# Binder page: the putative transmembrane protein of *Sandaracinus amylolyticus*

Target, a putative transmembrane protein from *Sandaracinus amylolyticus*: MDERAREIVDFWFAPEQERRWFDGGPEFDRLVQSRFGALVDSAIRGELDAWARTPRERLALVILLDQLARNVHRGDARMYAGDRKAQALALDAFDRGLDRELAWIERVFLSMPLMHSEDLAMHERLAAILAALDAECPSDQRAMQAAHAEQGAKYIEVIRRFGRFPHRNAILGRVSTPEEEALVREWAAQGALPIEPKRG

Starting design, a 73-residue minibinder: MMTEKEIERDMRFKSNFFNMRMNRIRRAMENTTDPKERKHYRKQMRKFFKRYEPDIRPLMKQLKAVKKAERRR

Predicted structure:
């Protein structure tokens, strides 16, 4: 296993990082940028695609593209630049059963690119994956699985309704409809919006 | 039945999730000057707190019971 891939997986799944999965803040973003920023950019450019050869190296690549890219490039369109590649890597892994070599929590994060997709077909594929994760859920991960499943149900409805995530419109230079603006305000009031960098 | 470790992990997840939601609402409230929006955000924070407490209370009771049983050994 490539040592850099091992470092990413060990970092992300270290017990002290669990809180950061929810709310890392600017200090955590700076740590991730300092430690992994160059690797995130290499992953986006396709320079680490050889990591797709093994399930755990593929997981490290998916984490770079789907999770750490958001920390490194928060508030910039580049935070989403790895999403299509991460989706393809995840879908291929689940289709071929490669996820079965991973711990249950690792499979949750392997599935996250499908959760983040603006393609309805990816959310439909995610529904079957979520059912399998639920059936195999360890006794100490039930709260995580319930939240993961609830997010999946919520996000597929947004994609059905709008064909995109309205909260991304400003960053991506997309003009929001009044209905999309209403959703963003509703999600803000529910604490459901991802943390965004403060704009001057 | 759940072990002490399993109960503690479930409680940590619920606490982290609750804190994330509250922090996001608080930041949204800090970024608006509209009194109606502030009032709405405060209402949502109270709503989340009211849902969180009953969600965590049974786990706290289970943890206390498991720790008591272990001390008797």
């Amino acid at each position: 296993m490539d040592e850099r891939a091992r470092e990413i997986v060990d970092f992300w799944f270290a017990p002290e990082q669990e809180r950061r999965w929810f709310d890392g803040g600017p200090e955590f973003d700076r740590l991730v940028q300092s430690r992994f920023g160059a690797l995130v950019d290499s992953a986006i450019r396709g320079e680490l695609d050889a990591w797709a050869r093994t399930p755990r190296e593929r997981l490290a690549l998916v984490i770079l593209l789907d999770q750490l890219a958001r920390n490194v490039h928060r508030g910039d369109a580049r935070m989403y630049a790895g999403d299509r590649k991460a989706q393809a890597l995840a879908l291929d892994a689940f289709d071929r059963g490669l996820d079965r070599e991973l711990a249950w929590i690792e499979r949750v994060f392997l599935s996250m690119p499908l959760m983040h997709s603006e393609d309805l077909a990816m959310h439909e594929r995610l529904a079957a994956i979520l059912a399998a994760l639920d059936a195999e859920c360890p006794s100490d991960q039930r709260a995580m699985q319930a939240a993961h499943a609830e997010q999946g149900a919520k996000y597929i409805e947004v994609i059905r309704r709008f064909g995109r995530f309205p909260h991304r419109n400003a960053i991506l230079g997309r003009v929001s409809t009044p209905e999309e603006e209403a959703l963003v305000r509703e999600w803000a009031a529910q604490g459901a919006l991802p943390i965004e960098p403060k704009r001057g | 039945m759940m072990t002490e470790k399993e109960i503690e992990r479930d409680m940590r997840f619920k606490s982290n999730f609750f804190n994330m939601r509250m922090n996001r609402i608080r930041r949204a409230m800090e970024n608006t000057t509209d009194p109606k929006e502030r009032k709405h955000y405060r209402k949502q924070m109270r709503k989340f707190f009211k849902r969180y407490e009953p969600d965590i209370r049974p786990l706290m009771k289970q943890l206390k019971a498991v720790k008591k049983a272990e001390r008797r050994r």

All the structures and all the effects on binding described here were computed; none was measured.

## Helix 1 against the target's 189–194 stretch and Phe22

The first mutant carried R24Y, in the binder's helix 1. It was predicted to be very harmful, so the starting design stayed as the working design, the one each new mutant was built on and compared with. Arg24 had packed on the target's Gly191, Leu193 and Pro194, and its side chain had hydrogen-bonded to the backbone of Leu193. Tyr24 could not be placed reliably, so its own contacts are unknown. A likely reason for the loss is that tyrosine lacks arginine's positive charge and its several hydrogen-bonding groups.

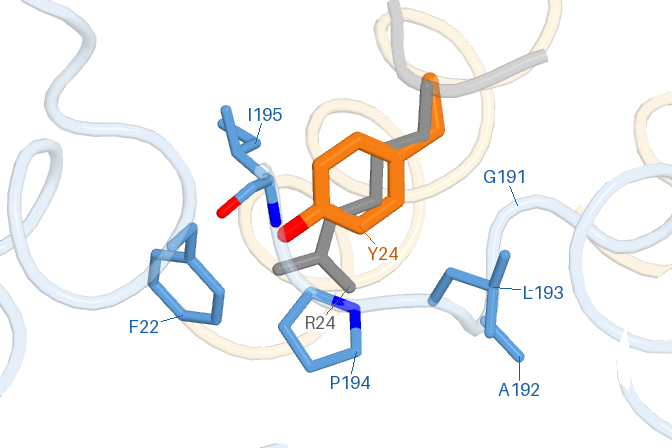
R24Y beside the target's Gly191, Leu193 and Pro194, with the variant laid onto the earlier design's pose; the old side chain is gray, the new one orange and the target's residues blue. Only one of the repeated predictions is pictured each time, with dashes for its possible hydrogen bonds; the text counts only contacts that most of the models share.

H40E changed a residue on helix 2 of the binder. This substitution was predicted to be harmless, with no real change in binding, and it was not carried forward. His40 had made only a slight contact with the target's Ala189, and Glu40 made no lasting contact at all. With so little at stake there, even a swap to a negative charge probably had little to disturb.

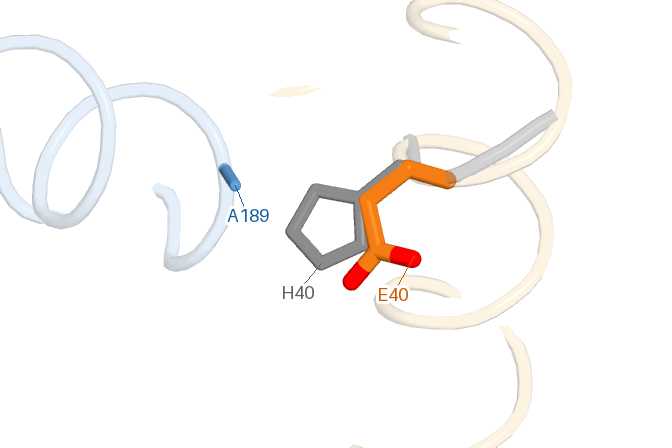
H40E near the target's Ala189.

In the next mutant, F13E replaced an aromatic side chain on helix 1 with a charged one. The predicted loss was large, and the working design stayed as it was. Phe13 had packed on four target residues: Phe22, Ala143, Met144 and Ala147. The model gave no trustworthy position for Glu13. All four neighbors are nonpolar, so a negative charge was probably a poor substitute for a greasy ring.

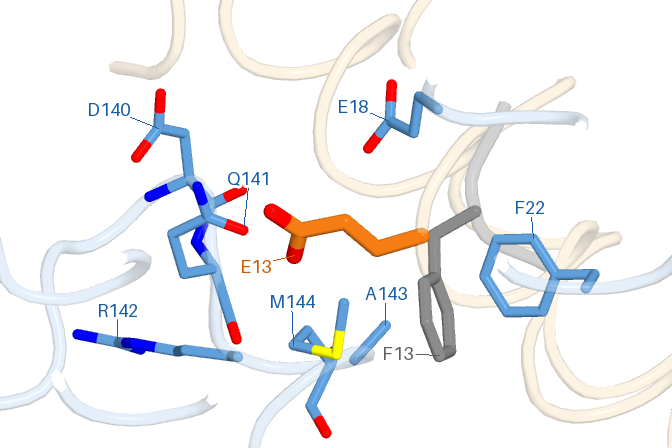
F13E among the target's Phe22, Ala143 and Met144, with the variant laid onto the earlier design's pose.

I25L was a swap between two nonpolar side chains of equal size, again on helix 1. It was predicted to be harmful, and Ile25 was kept. Ile25 had packed on the target's Ala189, Gln190 and Gly191; Leu25 kept the last two but lost Ala189. Lys14 and Gln44 of the binder also lost their packing, on Ala143 and Ala189 respectively, while Arg27 gained a salt bridge with the target's Glu196. Since size and polarity barely changed, the different shape of leucine may be what fitted less well.

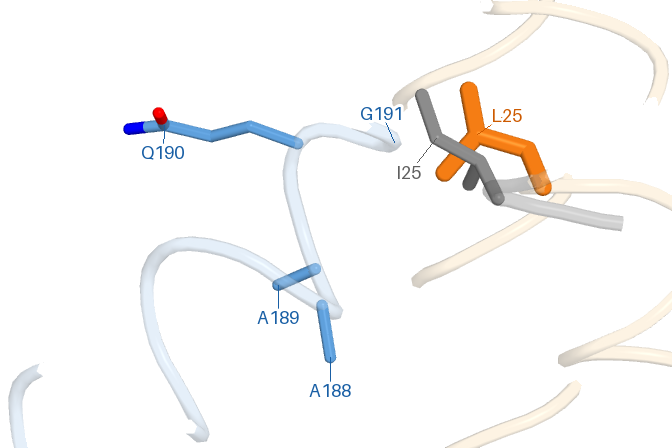
I25L against the target's Ala189, Gln190 and Gly191.

The K14D mutant reversed a charge on helix 1. A predicted loss followed, and the substitution was dropped. Lys14 had packed on the target's Ala143, which Asp14 only grazed. The binder's Asp10, one helical turn away, also lost its side-chain hydrogen bond to the backbone of Ala143. Placing a second negative charge near Asp10 may have unsettled that part of the helix.

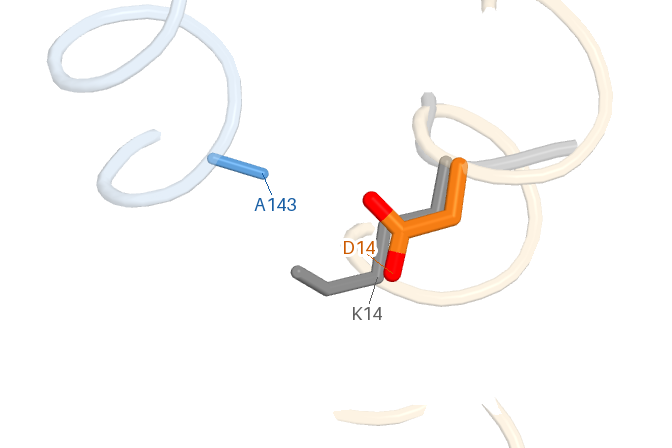
K14D next to the target's Ala143.

## Phe13, Arg24 and the edges of the interface

F13Y returned to position 13, this time keeping the aromatic ring and adding a hydroxyl. Binding was predicted to be unchanged, and Phe13 remained in the working design. Tyr13 still packed on the target's Phe22, Ala143 and Met144, lost Ala147, and added packing on Glu18 and Gln141 with hydrogen bonds to both. Elsewhere, the binder's Phe17 gained packing on Met144, and Arg27 gained packing and a salt bridge at Glu196. The ring probably preserved most of what phenylalanine offered, but the contacts do not show why the additions brought no predicted gain.

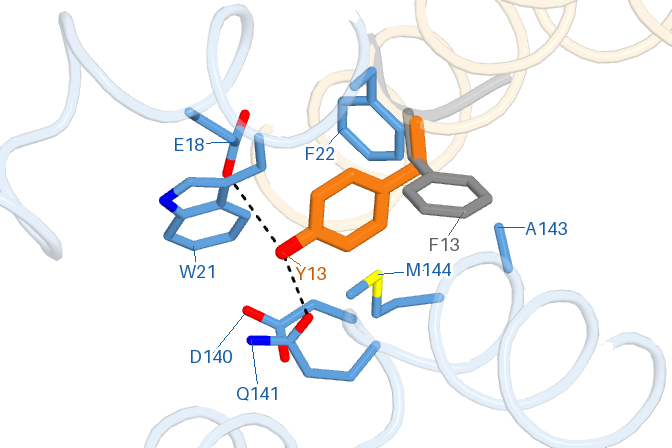
F13Y among the target's Glu18, Phe22, Gln141 and Met144.

R24F put a purely nonpolar ring where Arg24 had been. It was predicted to be very harmful, and Arg24 was retained. Like Tyr24 before it, Phe24 had no dependable modelled position, so its contacts cannot be compared with arginine's packing on Gly191, Leu193 and Pro194 or its hydrogen bond to the backbone of Leu193. Phenylalanine, too, lacks a positive charge and, unlike arginine, cannot hydrogen-bond through its side chain, which probably counted against it.

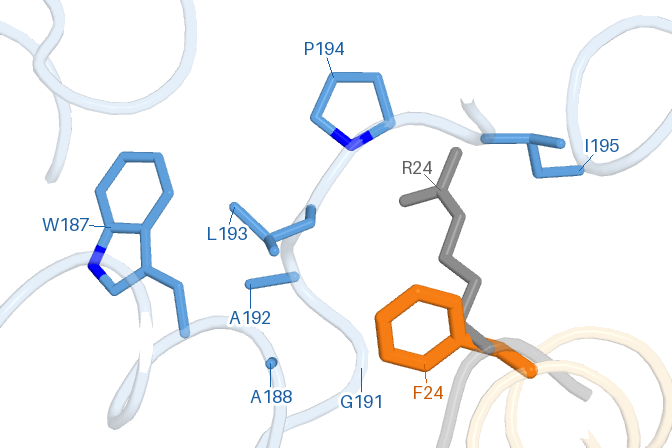
R24F beside the target's Gly191, Leu193 and Pro194, with the variant laid onto the earlier design's pose.

With F13V, position 13 received a smaller nonpolar side chain. The prediction was neutral, and the working design did not change. Val13 held on to the target's Ala143 and Met144 but gave up Phe22 and Ala147. At the same time, the side chain of the binder's Arg9 gained a hydrogen bond to the backbone of Asp140. Valine is still greasy, which may be why this cut in size was tolerated.

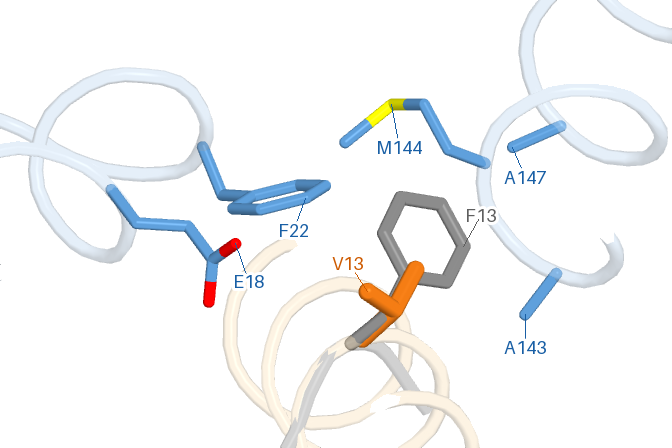
F13V near the target's Phe22, Ala143, Met144 and Ala147.

A28Y placed a bulky aromatic residue on helix 1 where a small alanine had been. A large predicted loss resulted, and Ala28 was kept. Alanine had only brushed the target's Ala188, whereas Tyr28 packed on both Ala188 and Leu193. Those extra contacts came with a shift of the whole binder, and Lys14 lost its packing on Ala143. The added bulk probably pushed the helix out of a good position.

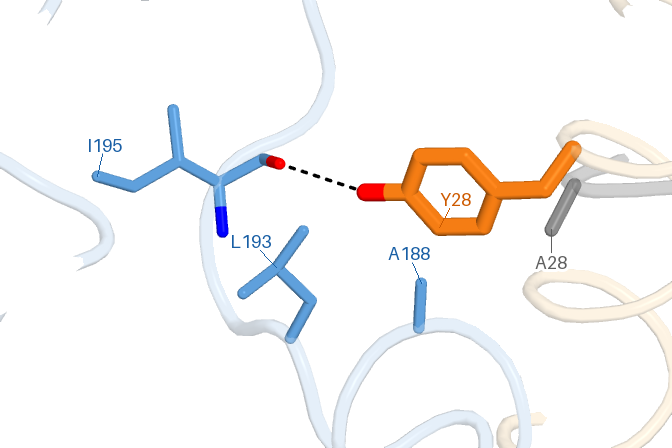
A28Y against the target's Ala188 and Leu193.

In another helix 2 mutant, F48G removed a whole aromatic side chain. The substitution was predicted to be harmless, though it was not adopted. Phe48 had packed on the target's Gln190, and Gly48 made no steady contact. The binder's Arg27 gained a salt bridge with Glu196 in this model. A ring resting on one polar residue was perhaps contributing little.

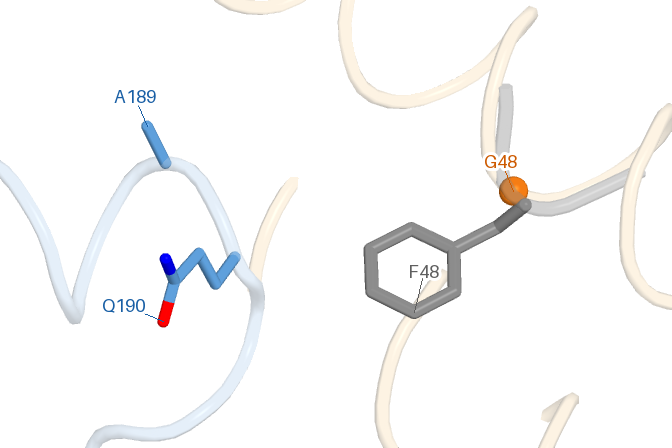
F48G near the target's Ala189 and Gln190.

## Along helix 1, from Met20 to Asp10

M20I swapped a long, flexible nonpolar side chain for a shorter, branched one. It came out as a predicted loss, so Met20 stayed. Both residues packed on the target's Phe22 and Asp23. Around them, the binder's Asn16 lost its packing on Phe22 and Phe48 lost its packing on Gln190, while the side chain of Arg24 gained hydrogen bonds to the backbones of Phe22 and Gly191. The direct contacts do not explain the result; the loss at Asn16 may have mattered.

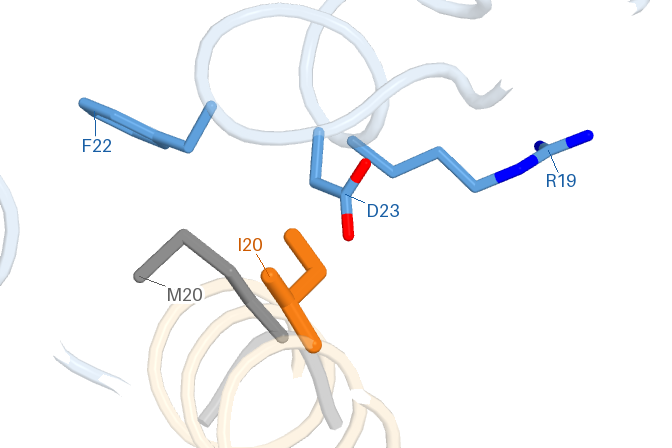
M20I against the target's Phe22 and Asp23.

The R27Q mutant removed a positive charge from helix 1. No meaningful change was predicted, and Arg27 was kept. Arg27 had packed on the target's Ile195, which Gln27 scarcely reached. The binder's Arg21 gained a side-chain hydrogen bond to the backbone of Gly191. In that model the charge at position 27 had no listed partner on the target, so losing it probably cost little.

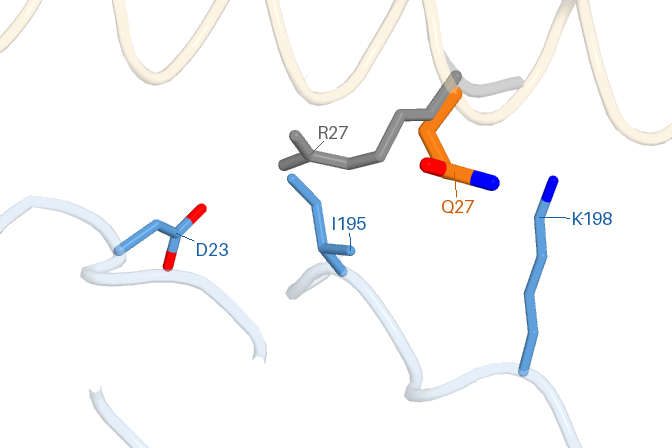
R27Q near the target's Asp23 and Ile195.

N16M exchanged a polar side chain on helix 1 for a longer, nonpolar one. This brought a predicted gain, and the mutant became the new working design. Asn16 and Met16 both packed on the target's Arg19 and Phe22, but methionine is the greasier match for Phe22, a plausible source of the benefit. Other contacts moved too. Met2 gained packing on Ser139, and Asp10 gained packing on Asp140 and a side-chain hydrogen bond to the backbone of Arg142. Glu6 lost its hydrogen bond to Ser139, Phe13 lost Phe22, and Arg21 was no longer close to the like-charged Lys154.

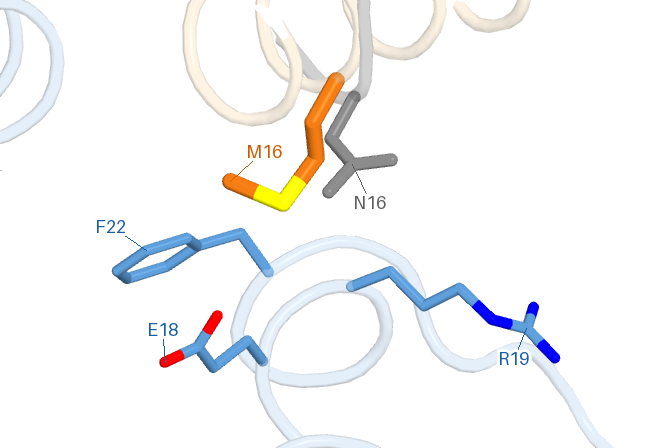
N16M against the target's Arg19 and Phe22.

D10N, built on the design with Met16, replaced a negative side chain with a neutral one of nearly the same size. It was predicted to be helpful and was carried forward, so the working design now held both Met16 and Asn10. Asp10 had packed on the target's Asp140 and Arg142 and hydrogen-bonded to the backbones of Arg142 and Ala143. Asn10 kept both hydrogen bonds, added one to the backbone of Ser139, and packed on Asp140 and Ala143. The binder's Phe13 lost its packing on Trp21. Removing a negative charge beside Asp140 probably eased a repulsion.

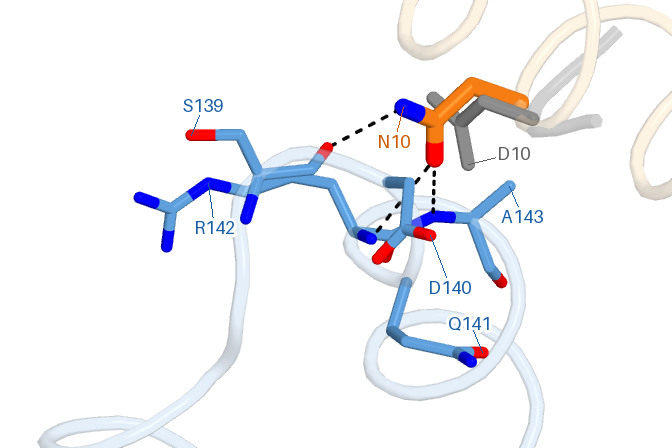
D10N among the target's Ser139, Asp140, Arg142 and Ala143.

## Arg21, Met20 and the start of the binder

R21K kept the positive charge on helix 1 but changed the group that carries it. The predicted effect was neutral, and Arg21 stayed. Its side chain had hydrogen-bonded to the backbone of the target's Gln190; Lys21 only skimmed Glu150, Gln190 and Gly191. Tyr41 on helix 2 gained packing on Ala188. Keeping the charge may have helped to make the exchange tolerable.

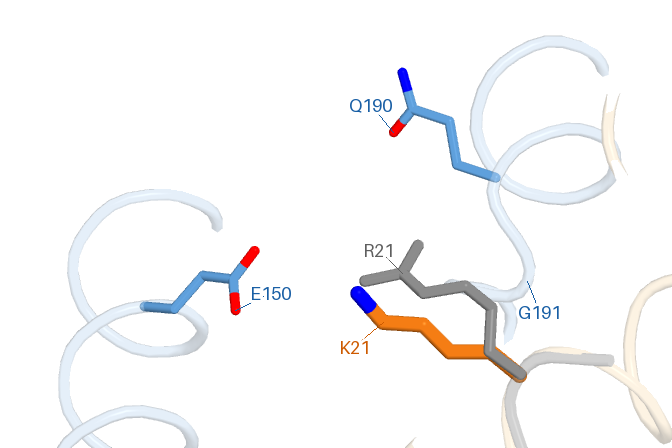
R21K near the target's Glu150, Gln190 and Gly191.

E4S altered a residue near the start of helix 1. Binding was predicted to stay the same, and the substitution was left out. Neither Glu4 nor Ser4 had a steady contact with the target, which fits the neutral result. The binder's Glu6 regained a hydrogen bond to Ser139.

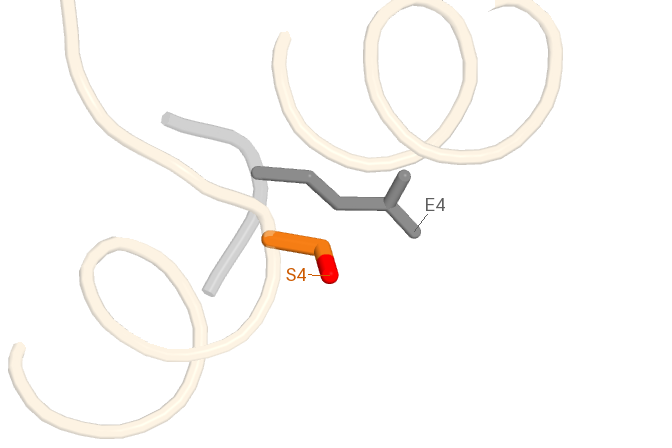
E4S, with no target residue close enough to be drawn.

M20I was then modelled again, now alongside Met16 and Asn10. This time it was predicted to be harmless, and Met20 was still retained. Ile20 packed on Phe22 and Asp23 just as Met20 had, while Arg24 lost its side-chain hydrogen bond to the backbone of Leu193. The contacts do not settle why the substitution was better tolerated here, though the greasier Met16 nearby may have compensated.

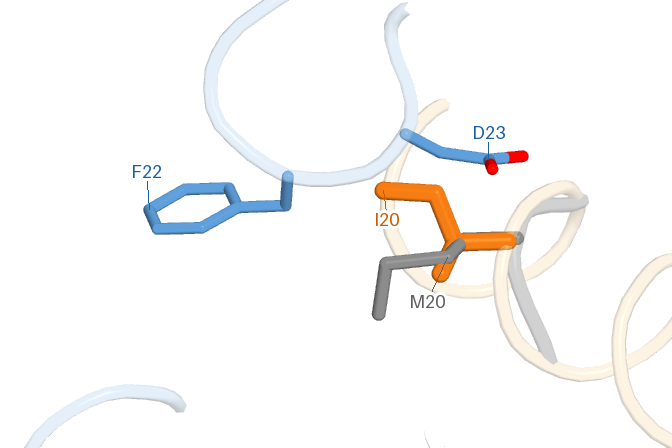
M20I in the later working design, against the target's Phe22 and Asp23.

M2K changed the loop that leads into helix 1. The prediction was a loss, and Met2 was kept. Met2 had packed on the target's Ser139, while Lys2 made no lasting contact. Glu6 gained a hydrogen bond to Ser139 and Arg21 gained packing on Gly191, yet neither offset the predicted harm. The lost packing at Ser139 is the simplest explanation.

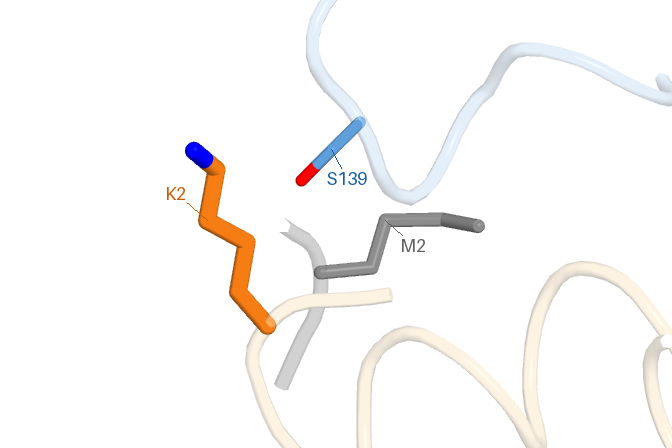
M2K near the target's Ser139.

## The final complex

The best design overall was the one carrying N16M and D10N, with a large predicted gain over the start.

Final design: MMTEKEIERNMRFKSMFFNMRMNRIRRAMENTTDPKERKHYRKQMRKFFKRYEPDIRPLMKQLKAVKKAERRR

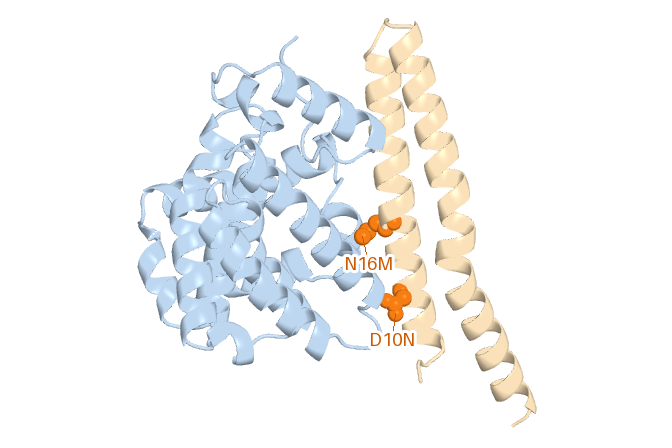
The whole final complex, with the target pale blue, the binder pale orange, and the side chains that differ from the start shown as orange spheres.

## What this target wants from a binder

The predictions favored a binder whose helix 1 carries most of the interface. Around the target's Phe22, Ala143 and Met144, they favored nonpolar side chains. Methionine was preferred to asparagine at position 16, and position 13 accepted phenylalanine, tyrosine or valine but not glutamate. Position 20 suited methionine; isoleucine was harmful in one setting and neutral in another.

Near Ser139, Asp140 and the backbone of Ala143, a neutral hydrogen-bonding side chain was favored, with asparagine preferred to aspartate at position 10. Lysine was preferred to aspartate at position 14, and methionine to lysine at position 2.

Where the target runs from Ala189 to Pro194, position 24 called for arginine, and both aromatic replacements were predicted to be very harmful. Position 25 favored isoleucine over leucine, and position 28 needed to stay small.

The single changes tried at positions 4, 21, 27, 40 and 48 were predicted to be neutral, which makes these sites more forgiving, at least for those swaps. The main things to avoid were negative charge at positions 13 and 14, aromatic rings in place of Arg24, and bulk at position 28.